The target was ferredoxin from Synechococcales.

Target sequence: MGKEIHKHLLLCATPTKQKCFKSNEGQKTWESLKKTLKKFENDPSTKNFHILRSKADCLRICKNGPILLVWPDGIWYEKVSPEKISEIFTSHIIKGKPIEKWIFKKTPFLNSPRYS

Starting nanobody, numbered sequentially along the chain: QVQLVESGGGLVQAGGSLRLSCAVSGRLLYAYIVGWFRQAPGKEREFVATIDWDDGDTLYADSVKGRFTISRDTAKNMVFLQMNSLKIEDTALYYCAVRVFTGLFYNVSERYYAYWGQGTQVTVSS

Modelled complex:
Amino acid sequence: MGKEIHKHLLLCATPTKQKCFKSNEGQKTWESLKKTLKKFENDPSTKNFHILRSKADCLRICKNGPILLVWPDGIWYEKVSPEKISEIFTSHIIKGKPIEKWIFKKTPFLNSPRYS
Amino acid sequence: QVQLVESGGGLVQAGGSLRLSCAVSGRLLYAYIVGWFRQAPGKEREFVATIDWDDGDTLYADSVKGRFTISRDTAKNMVFLQMNSLKIEDTALYYCAVRVFTGLFYNVSERYYAYWGQGTQVTVSS
């Protein structure tokens, strides 16, 4: 049996004020994330891997939204859209290749590659 | 279910060449990274090379860089390892494997590879 590997995707999808992106862009992006993760969870090859997702009203980044945080990687993506969700998932989450041009902030935790 | 079948192993003289093949069958939505590992008698299995199925990006172990080339044929669902300038130290059981879920691309730990073939023996003689 393989070990579980966990990531937690936090999306600013339901802001109490819509000052940083158009109405419903967050909701559309959230639906895309849910659909993407449902496909992942339904694949037999992923049964030992768990990815959590959360909606957030505000991640304290109130411009260039929607904002997606990939934890524990500490990678923050800006201007996320339904299409970008799919590409981020495949490239970053599955292949381990963060999409640098969409990252606006890095807050790495204890698993920095520079210490391995 | 993904199945991996290696072929092309055999006995070869030092300085010679061999080409290993890996037939990948089955459907996996998330099987984008295919790699080769090898295990010599009495040693731990070690990384050799990996390729990204979609864009062809590759990584190589330092011990094989410049001598081995990994490639793929997406139409035939095949991955290849061309091994040139073979050394006695390259003698090992060579495994093809698929990485399904991962940390960073350059992290080549075998723990990230979920499906493995049975291996094909490569023996390099002096």
């Amino acid at each position: 049996m393989g070990k579980e590997i966990h990531k937690h995707l936090l999306l600013c999808a339901t802001p109490t004020k819509q000052k940083c992106f158009k109405s419903n862009e967050g909701q559309k992006t959230w639906e895309s994330l849910k659909k993407t993760l449902k496909k992942f969870e339904n694949d037999p090859s992923t049964k030992n891997f768990h990815i959590l997702r959360s909606k957030a009203d505000c991640l304290r980044i109130c411009k260039n939204g929607p904002i997606l945080l990939v934890w524990p990687d500490g990678i923050w993506y800006e201007k996320v859209s339904p299409e970008k969700i799919s590409e981020i998932f495949t490239s970053h989450i599955i292949k381990g290749k963060p999409i640098e041009k969409w990252i606006f902030k890095k807050t790495p935790f204890l698993n920095s590659p520079r210490y391995s | 279910q993904v199945q991996l079948v290696e072929s092309g192993g055999g006995l070869v003289q030092a300085g010679g060449s061999l080409r290993l093949s890996c037939a990948v069958s089955g459907r996996l939505l998330y099987a984008y990274i295919v790699g080769w590992f090898r295990q010599a008698p009495g040693k731990e299995r070690e990384f050799v090379a990996t390729i990204d199925w979609d864009d062809g990006d590759t990584l190589y172990a330092d011990s094989v860089k410049g001598r081995f080339t990994i490639s793929r044929d997406t139409a035939k669902n095949m991955v290849f390892l061309q091994m040139n300038s073979l050394k006695i130290e390259d003698t090992a059981l060579y495994y093809c494997a698929v990485r399904v879920f991962t940390g960073l691309f350059y992290n080549v730990s075998e723990r990230y590879y979920a499906y493995w073939g049975q291996g094909t023996q490569v023996t390099v003689s002096s």

All structures and effects on binding described here were computed, and none was measured.

## Candidate 1: T102I, F105W

In the binder's CDR3, T102 lay against target I94, while F105 touched target K97 and made a backbone hydrogen bond with G96. Computed binding went up with these substitutions, and the candidate became the template. W105 kept the same contacts, whereas I102 reached target H6, K7, I51 and I93. Isoleucine plausibly suited this partly hydrophobic site better than threonine, although the substitutions were not tested separately.

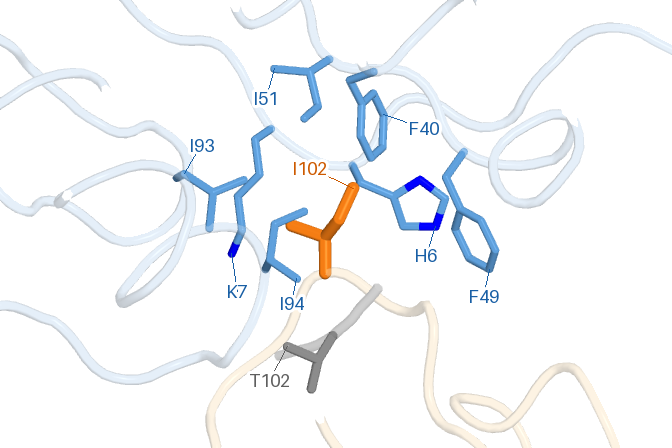
T102I near target H6, K7, I51 and I93, with the old side chain gray, the new one orange and target residues blue. In every panel, a dashed line is a polar contact in that particular model; the text counts only contacts that most of the models share.

## Candidate 2: L29G, V100I

L29 in CDR1 rested on target K39 and D43, and V100 in CDR3 grazed target S45 and F49. The pair was expected to hurt, so the template stayed. No reliable pose emerged. Glycine may have loosened CDR1, or the larger isoleucine may have fitted poorly.

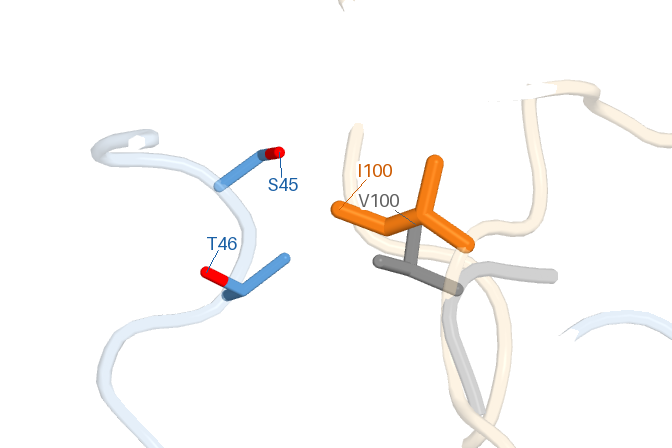
V100I beside target S45 and T46.

## Candidate 3: Y30R, D52Q, R99L

Y30 in CDR1 hydrogen-bonded to the backbone of target F40 and lay against F40, D43, T46 and I94. D52 in CDR2 formed salt bridges with target K95 and K97, and R99 in CDR3 bonded to the K95 backbone. Computed binding fell sharply, and the binder could not be placed with confidence. Losing an aromatic ring, an acid and a hydrogen-bond donor together probably removed too much support.

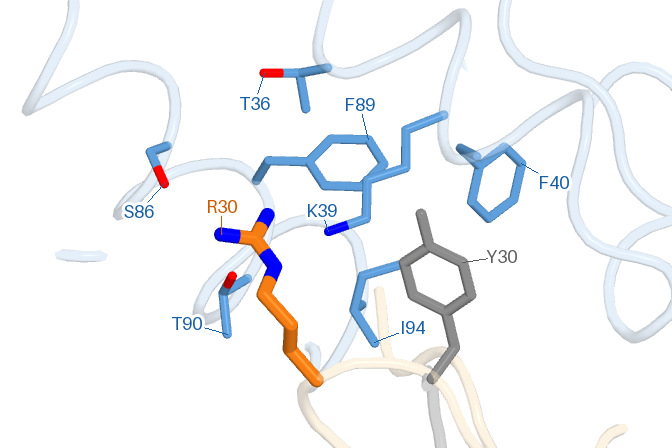
Y30R, laid onto the template's pose, near target F40, F89 and I94.

## Candidate 4: L29N, Y32E, I33V

Within CDR1, L29 touched target K39 and D43, Y32 leaned on target T90, I94 and K95, and I33 had no consistent partner. These substitutions were expected to hurt badly and gave no dependable pose. Glutamate might seem a match for K95, but it was probably a poor replacement for a ring covering I94.

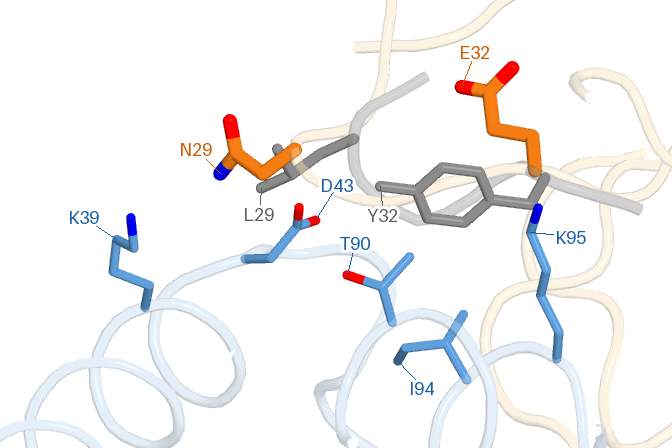
Y32E and L29N with target K39, D43, T90, I94 and K95.

## Candidate 5: Y32S, D55E, L104T

Here Y32 again gave up the ring that met target T90, I94 and K95. D55 in CDR2 had paired with target K97, and L104 in CDR3 had touched target P98. Computed binding dropped steeply, leaving the pose uncertain. Since D55E preserved the charge, lost nonpolar surface seemed the likelier cause.

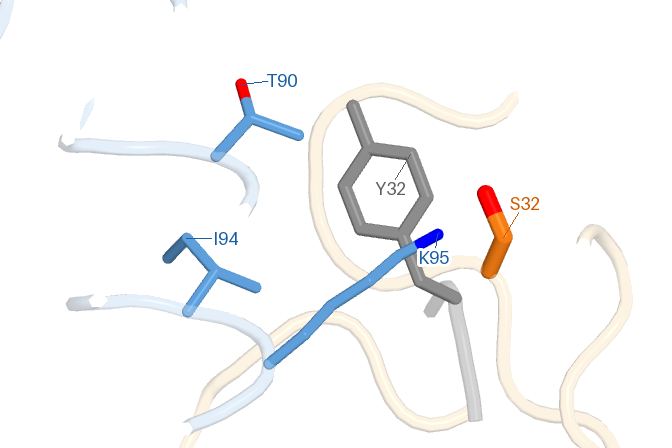
Y32S beside target T90, I94 and K95.

## Candidate 6: Y30L, F101N

Two binder aromatics were replaced: Y30, which sat against target F40 and I94, and F101 in CDR3, which met target H6 and F49. A large drop in computed binding followed, with no trustworthy placement. Leucine kept position 30 hydrophobic but could not supply the side-chain hydrogen bond of a tyrosine, which may have mattered alongside the loss of both rings.

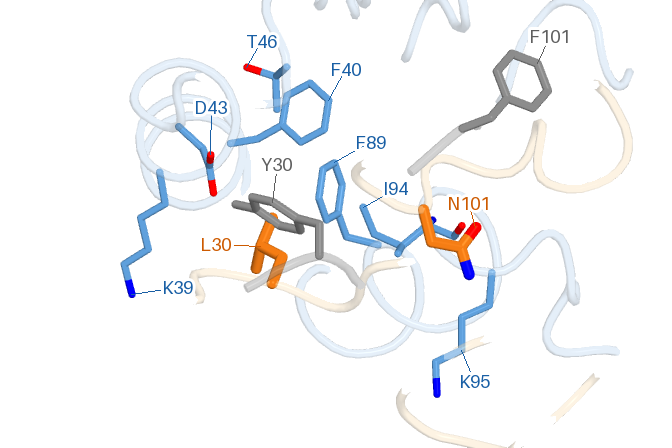
Y30L and F101N with target F40, D43, F89, I94 and K95.

## Candidate 7: D52N, L104P, Y115R

Binder D52 paired with target K95 and K97, L104 touched target P98, and binder Y115 only brushed target S45. Computed binding went down, and the complex was not confidently modelled. Removing an acid and adding an arginine may have been unfavorable against this lysine-rich surface, and proline could also have constrained CDR3.

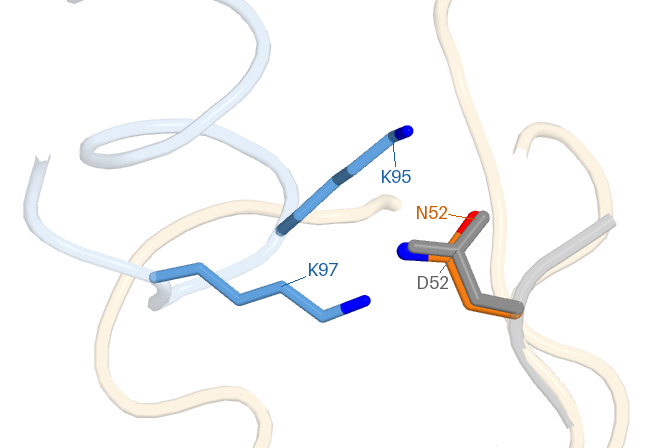
D52N, laid onto the template's pose, beside target K95 and K97.

## Candidate 8: D57F, V100G, I102L

D57 in CDR2 formed a salt bridge with target K97, V100 lightly touched target S45 and F49, and I102 nestled among target H6, K7, I51 and I93. The combination was expected to hurt severely. With no credible pose, the cause stayed open: a charge pair was gone, and leucine branches differently from isoleucine despite its equal size.

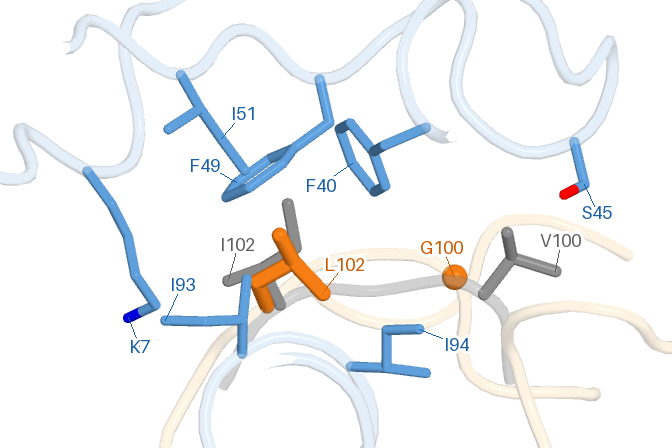
I102L and V100G near target K7, F40, S45, F49, I51 and I93.

## Candidate 9: Y30N, Y115W

Binder Y30 had extensive contacts around target F40, while binder Y115 had only a glancing one with S45. Computed binding went far down, and no convincing pose remained. Asparagine can hydrogen-bond but lacks tyrosine's reach and flat surface, making position 30 the stronger suspect.

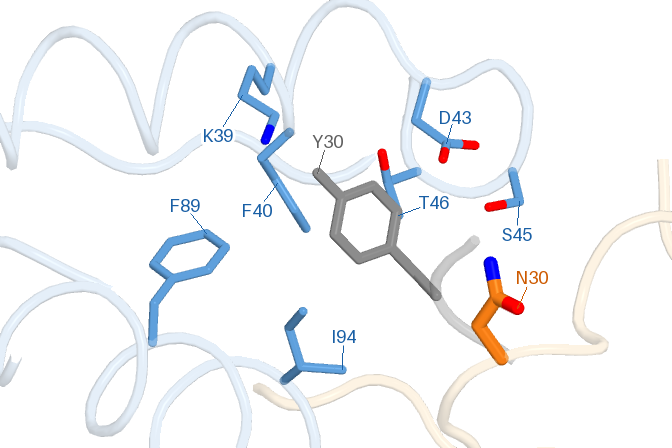
Y30N near target F40, D43, T46 and I94.

## Candidate 10: Y32Q, I33Y, L104Y

Y32 covered target T90, I94 and K95, I33 made no steady contact, and L104 met target P98. This candidate was expected to hurt greatly, and its placement was unreliable. As with glutamate and serine, glutamine may have failed to replace the Y32 ring in this pose, though either new tyrosine could have caused crowding.

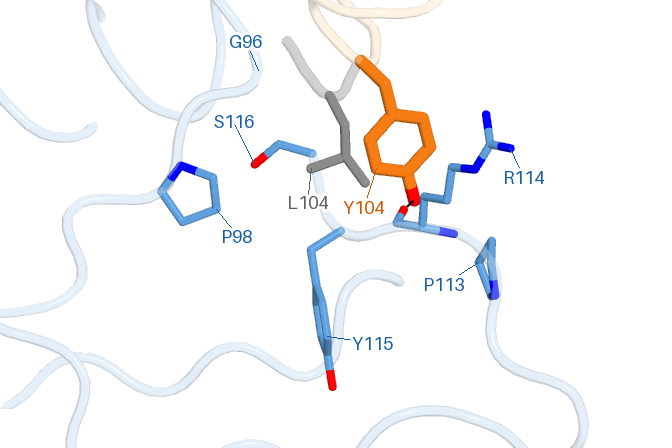
L104Y near target G96, P98 and R114.

## Candidate 11: L29I, D55R, I102K

L29 lay on target K39 and D43, D55 paired with target K97, and I102 occupied the site beside target I51 and I93. Computed binding declined heavily, without a dependable pose. Repulsion was a plausible reason, since arginine would have faced K97 and lysine would have entered a partly nonpolar site next to K7.

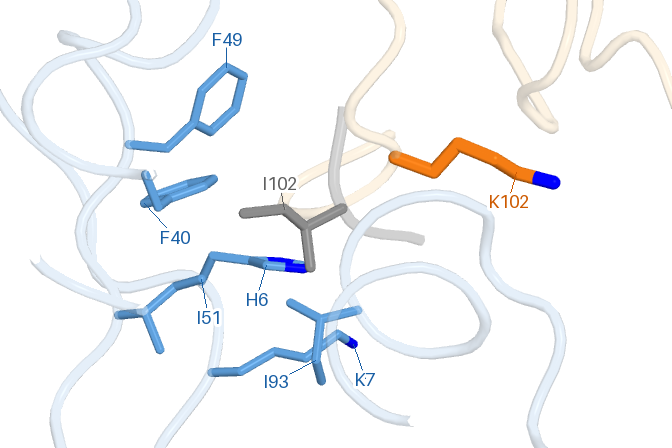
I102K among target H6, K7, I51 and I93.

## Candidate 12: L29T, F101K, L104G

L29 touched target K39 and D43, F101 lay against target H6 and F49, and L104 rested on target P98. Computed binding rose sharply, making this the new template.

The pose shifted. T29 hydrogen-bonded to target D43, K101 lay along target K95 and bonded to its backbone, and G104 had no steady contact. Binder A31, R99 and V100 gained contacts with target K95, F49 and T46, respectively, while Y32 lost its hold on T90, I94 and K95. Threonine offered the acidic D43 a hydroxyl, and glycine perhaps let CDR3 settle differently, but no substitution could be credited alone.

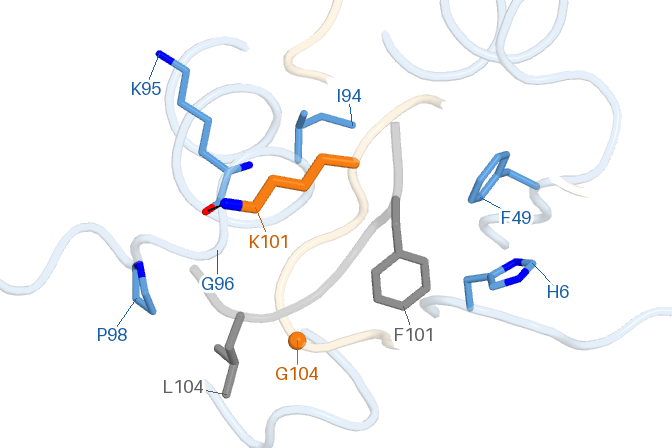
F101K and L104G near target H6, F49, K95 and P98.

## Candidate 13: K101F, I102T, W105F

These substitutions restored three starting residues. In the shifted pose, K101 bonded to the target K95 backbone, I102 touched target K7, F40 and F49, and W105 hydrogen-bonded to target E4 while lying against E4, H6 and F49. Reverting them was expected to hurt considerably, and the pose became uncertain. Phenylalanine has no side-chain donor and threonine offers less nonpolar surface, which probably undermined the new arrangement.

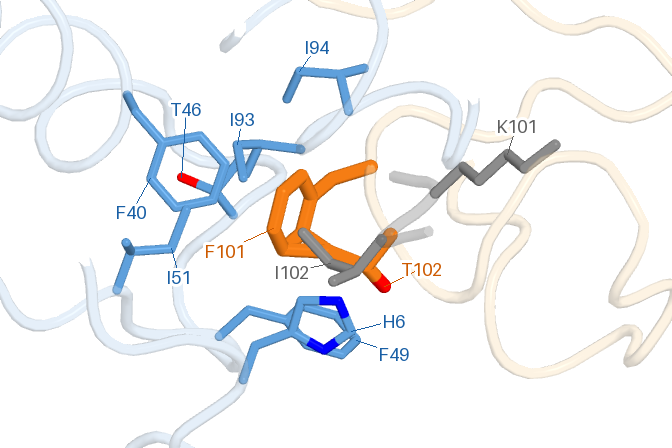
I102T and K101F near target H6, F40, F49 and I94.

## Candidate 14: Y106S, N107G, V108T

Further along CDR3, Y106 touched target R114, N107 skimmed target E4 and S116, and V108 had no regular partner. The substitutions were expected to help and were carried into the template. None of the new residues made a steady target contact, and binder R99 lost its contact with F49. The contacts therefore did not explain the gain, although smaller or more polar residues may have eased the loop's fit.

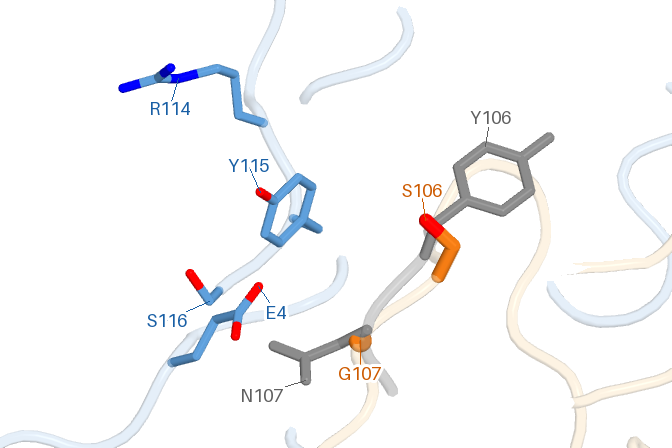
Y106S and N107G near target E4, R114 and S116.

## Candidate 15: Y30V, I102L, S106L

Y30 still bonded to the target F40 backbone, I102 met target K7, F40 and F49, and S106 had no stable contact. Computed binding went down steeply, and no well-defined pose was found. Hydrophobic character alone apparently did not suffice, perhaps because valine lacked tyrosine's reach and hydroxyl and leucine differed from isoleucine in shape.

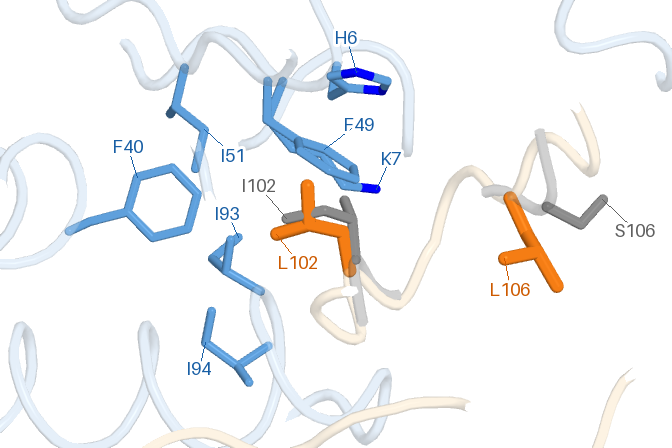
I102L and S106L, with target K7, F40, F49 and I51 drawn.

## Candidate 16: I102V, G107L

I102 sat against target K7, F40 and F49, whereas G107 had no steady partner. The pair was expected to hurt a great deal. V102 kept F40 and F49 but lost K7, and L107 gained no contact. Hydrogen bonds from binder G103 to K7 and from W105 to E4 disappeared, although R99 regained F49 and R111 formed a salt bridge with E4. The shorter valine or the loss of a flexible glycine may have displaced the loop.

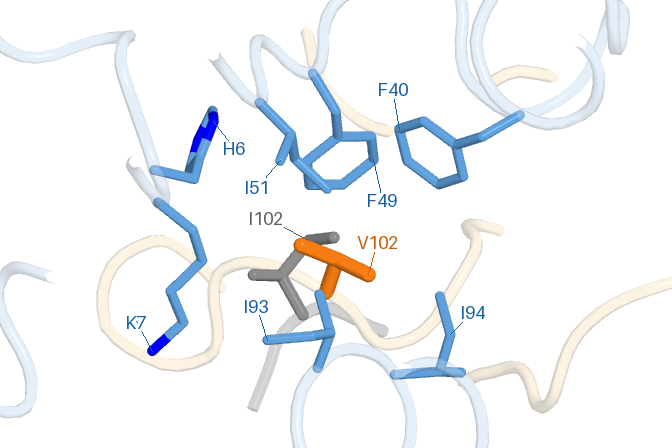
I102V among target K7, F40, F49 and I51.

## Candidate 17: W105S, R111K

W105 bonded to target E4 and covered E4, H6 and F49, while R111 in CDR3 used its backbone to bond with target N48. Computed binding decreased, and the template was retained. K111 kept the N48 bond, S105 bonded to E4 and the target I5 backbone, and binder Y112 gained a bond to H6. However, position 105 no longer touched H6 or F49, and V100 also lost F49. Extra hydrogen bonds apparently did not compensate for the lost aromatic packing.

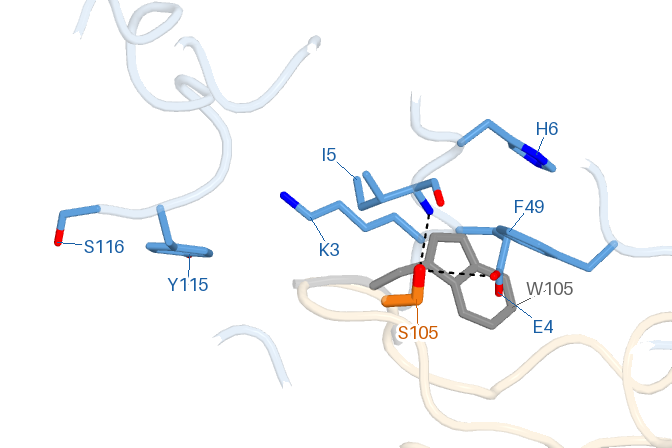
W105S near target E4, I5, H6 and F49.

## What the predictions favor

Candidate 14 was the best overall, with a confidently modelled interface and computed binding far above the start. It carried L29T, F101K, T102I, L104G, F105W, Y106S, N107G and V108T.

Final sequence: QVQLVESGGGLVQAGGSLRLSCAVSGRLTYAYIVGWFRQAPGKEREFVATIDWDDGDTLYADSVKGRFTISRDTAKNMVFLQMNSLKIEDTALYYCAVRVKIGGWSGTSERYYAYWGQGTQVTVSS

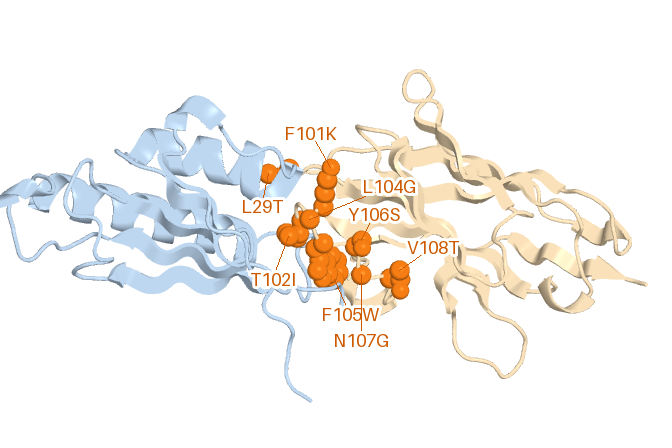
The final complex, with the target pale blue, the binder pale orange and the side chains that differ from the start as orange spheres.

The predictions favored close packing around target F40, F49 and I94, supported by hydrogen bonds. In CDR1, that meant a small hydroxyl residue at 29 for target D43 and a tyrosine at 30 for F40 and I94. In CDR3, it meant lysine at 101 along target K95, isoleucine at 102 against K7, F40 and F49, and tryptophan at 105 to cover H6 and F49 while bonding to E4. The backbone of binder G103 bonded to target K7, I93 and I94, and binder V100 and Y112 added packing on F49. Small residues were favored at 104, 106 and 107, which made no steady contact.

The predictions argued against replacing Y30 or I102, even with other hydrophobic residues, and against shrinking W105. Removing the CDR2 acids facing target K95 and K97 also accompanied computed losses in the earlier pose, although those acids were not among the final contacts. Because every candidate combined substitutions, these preferences remained inferences about individual positions.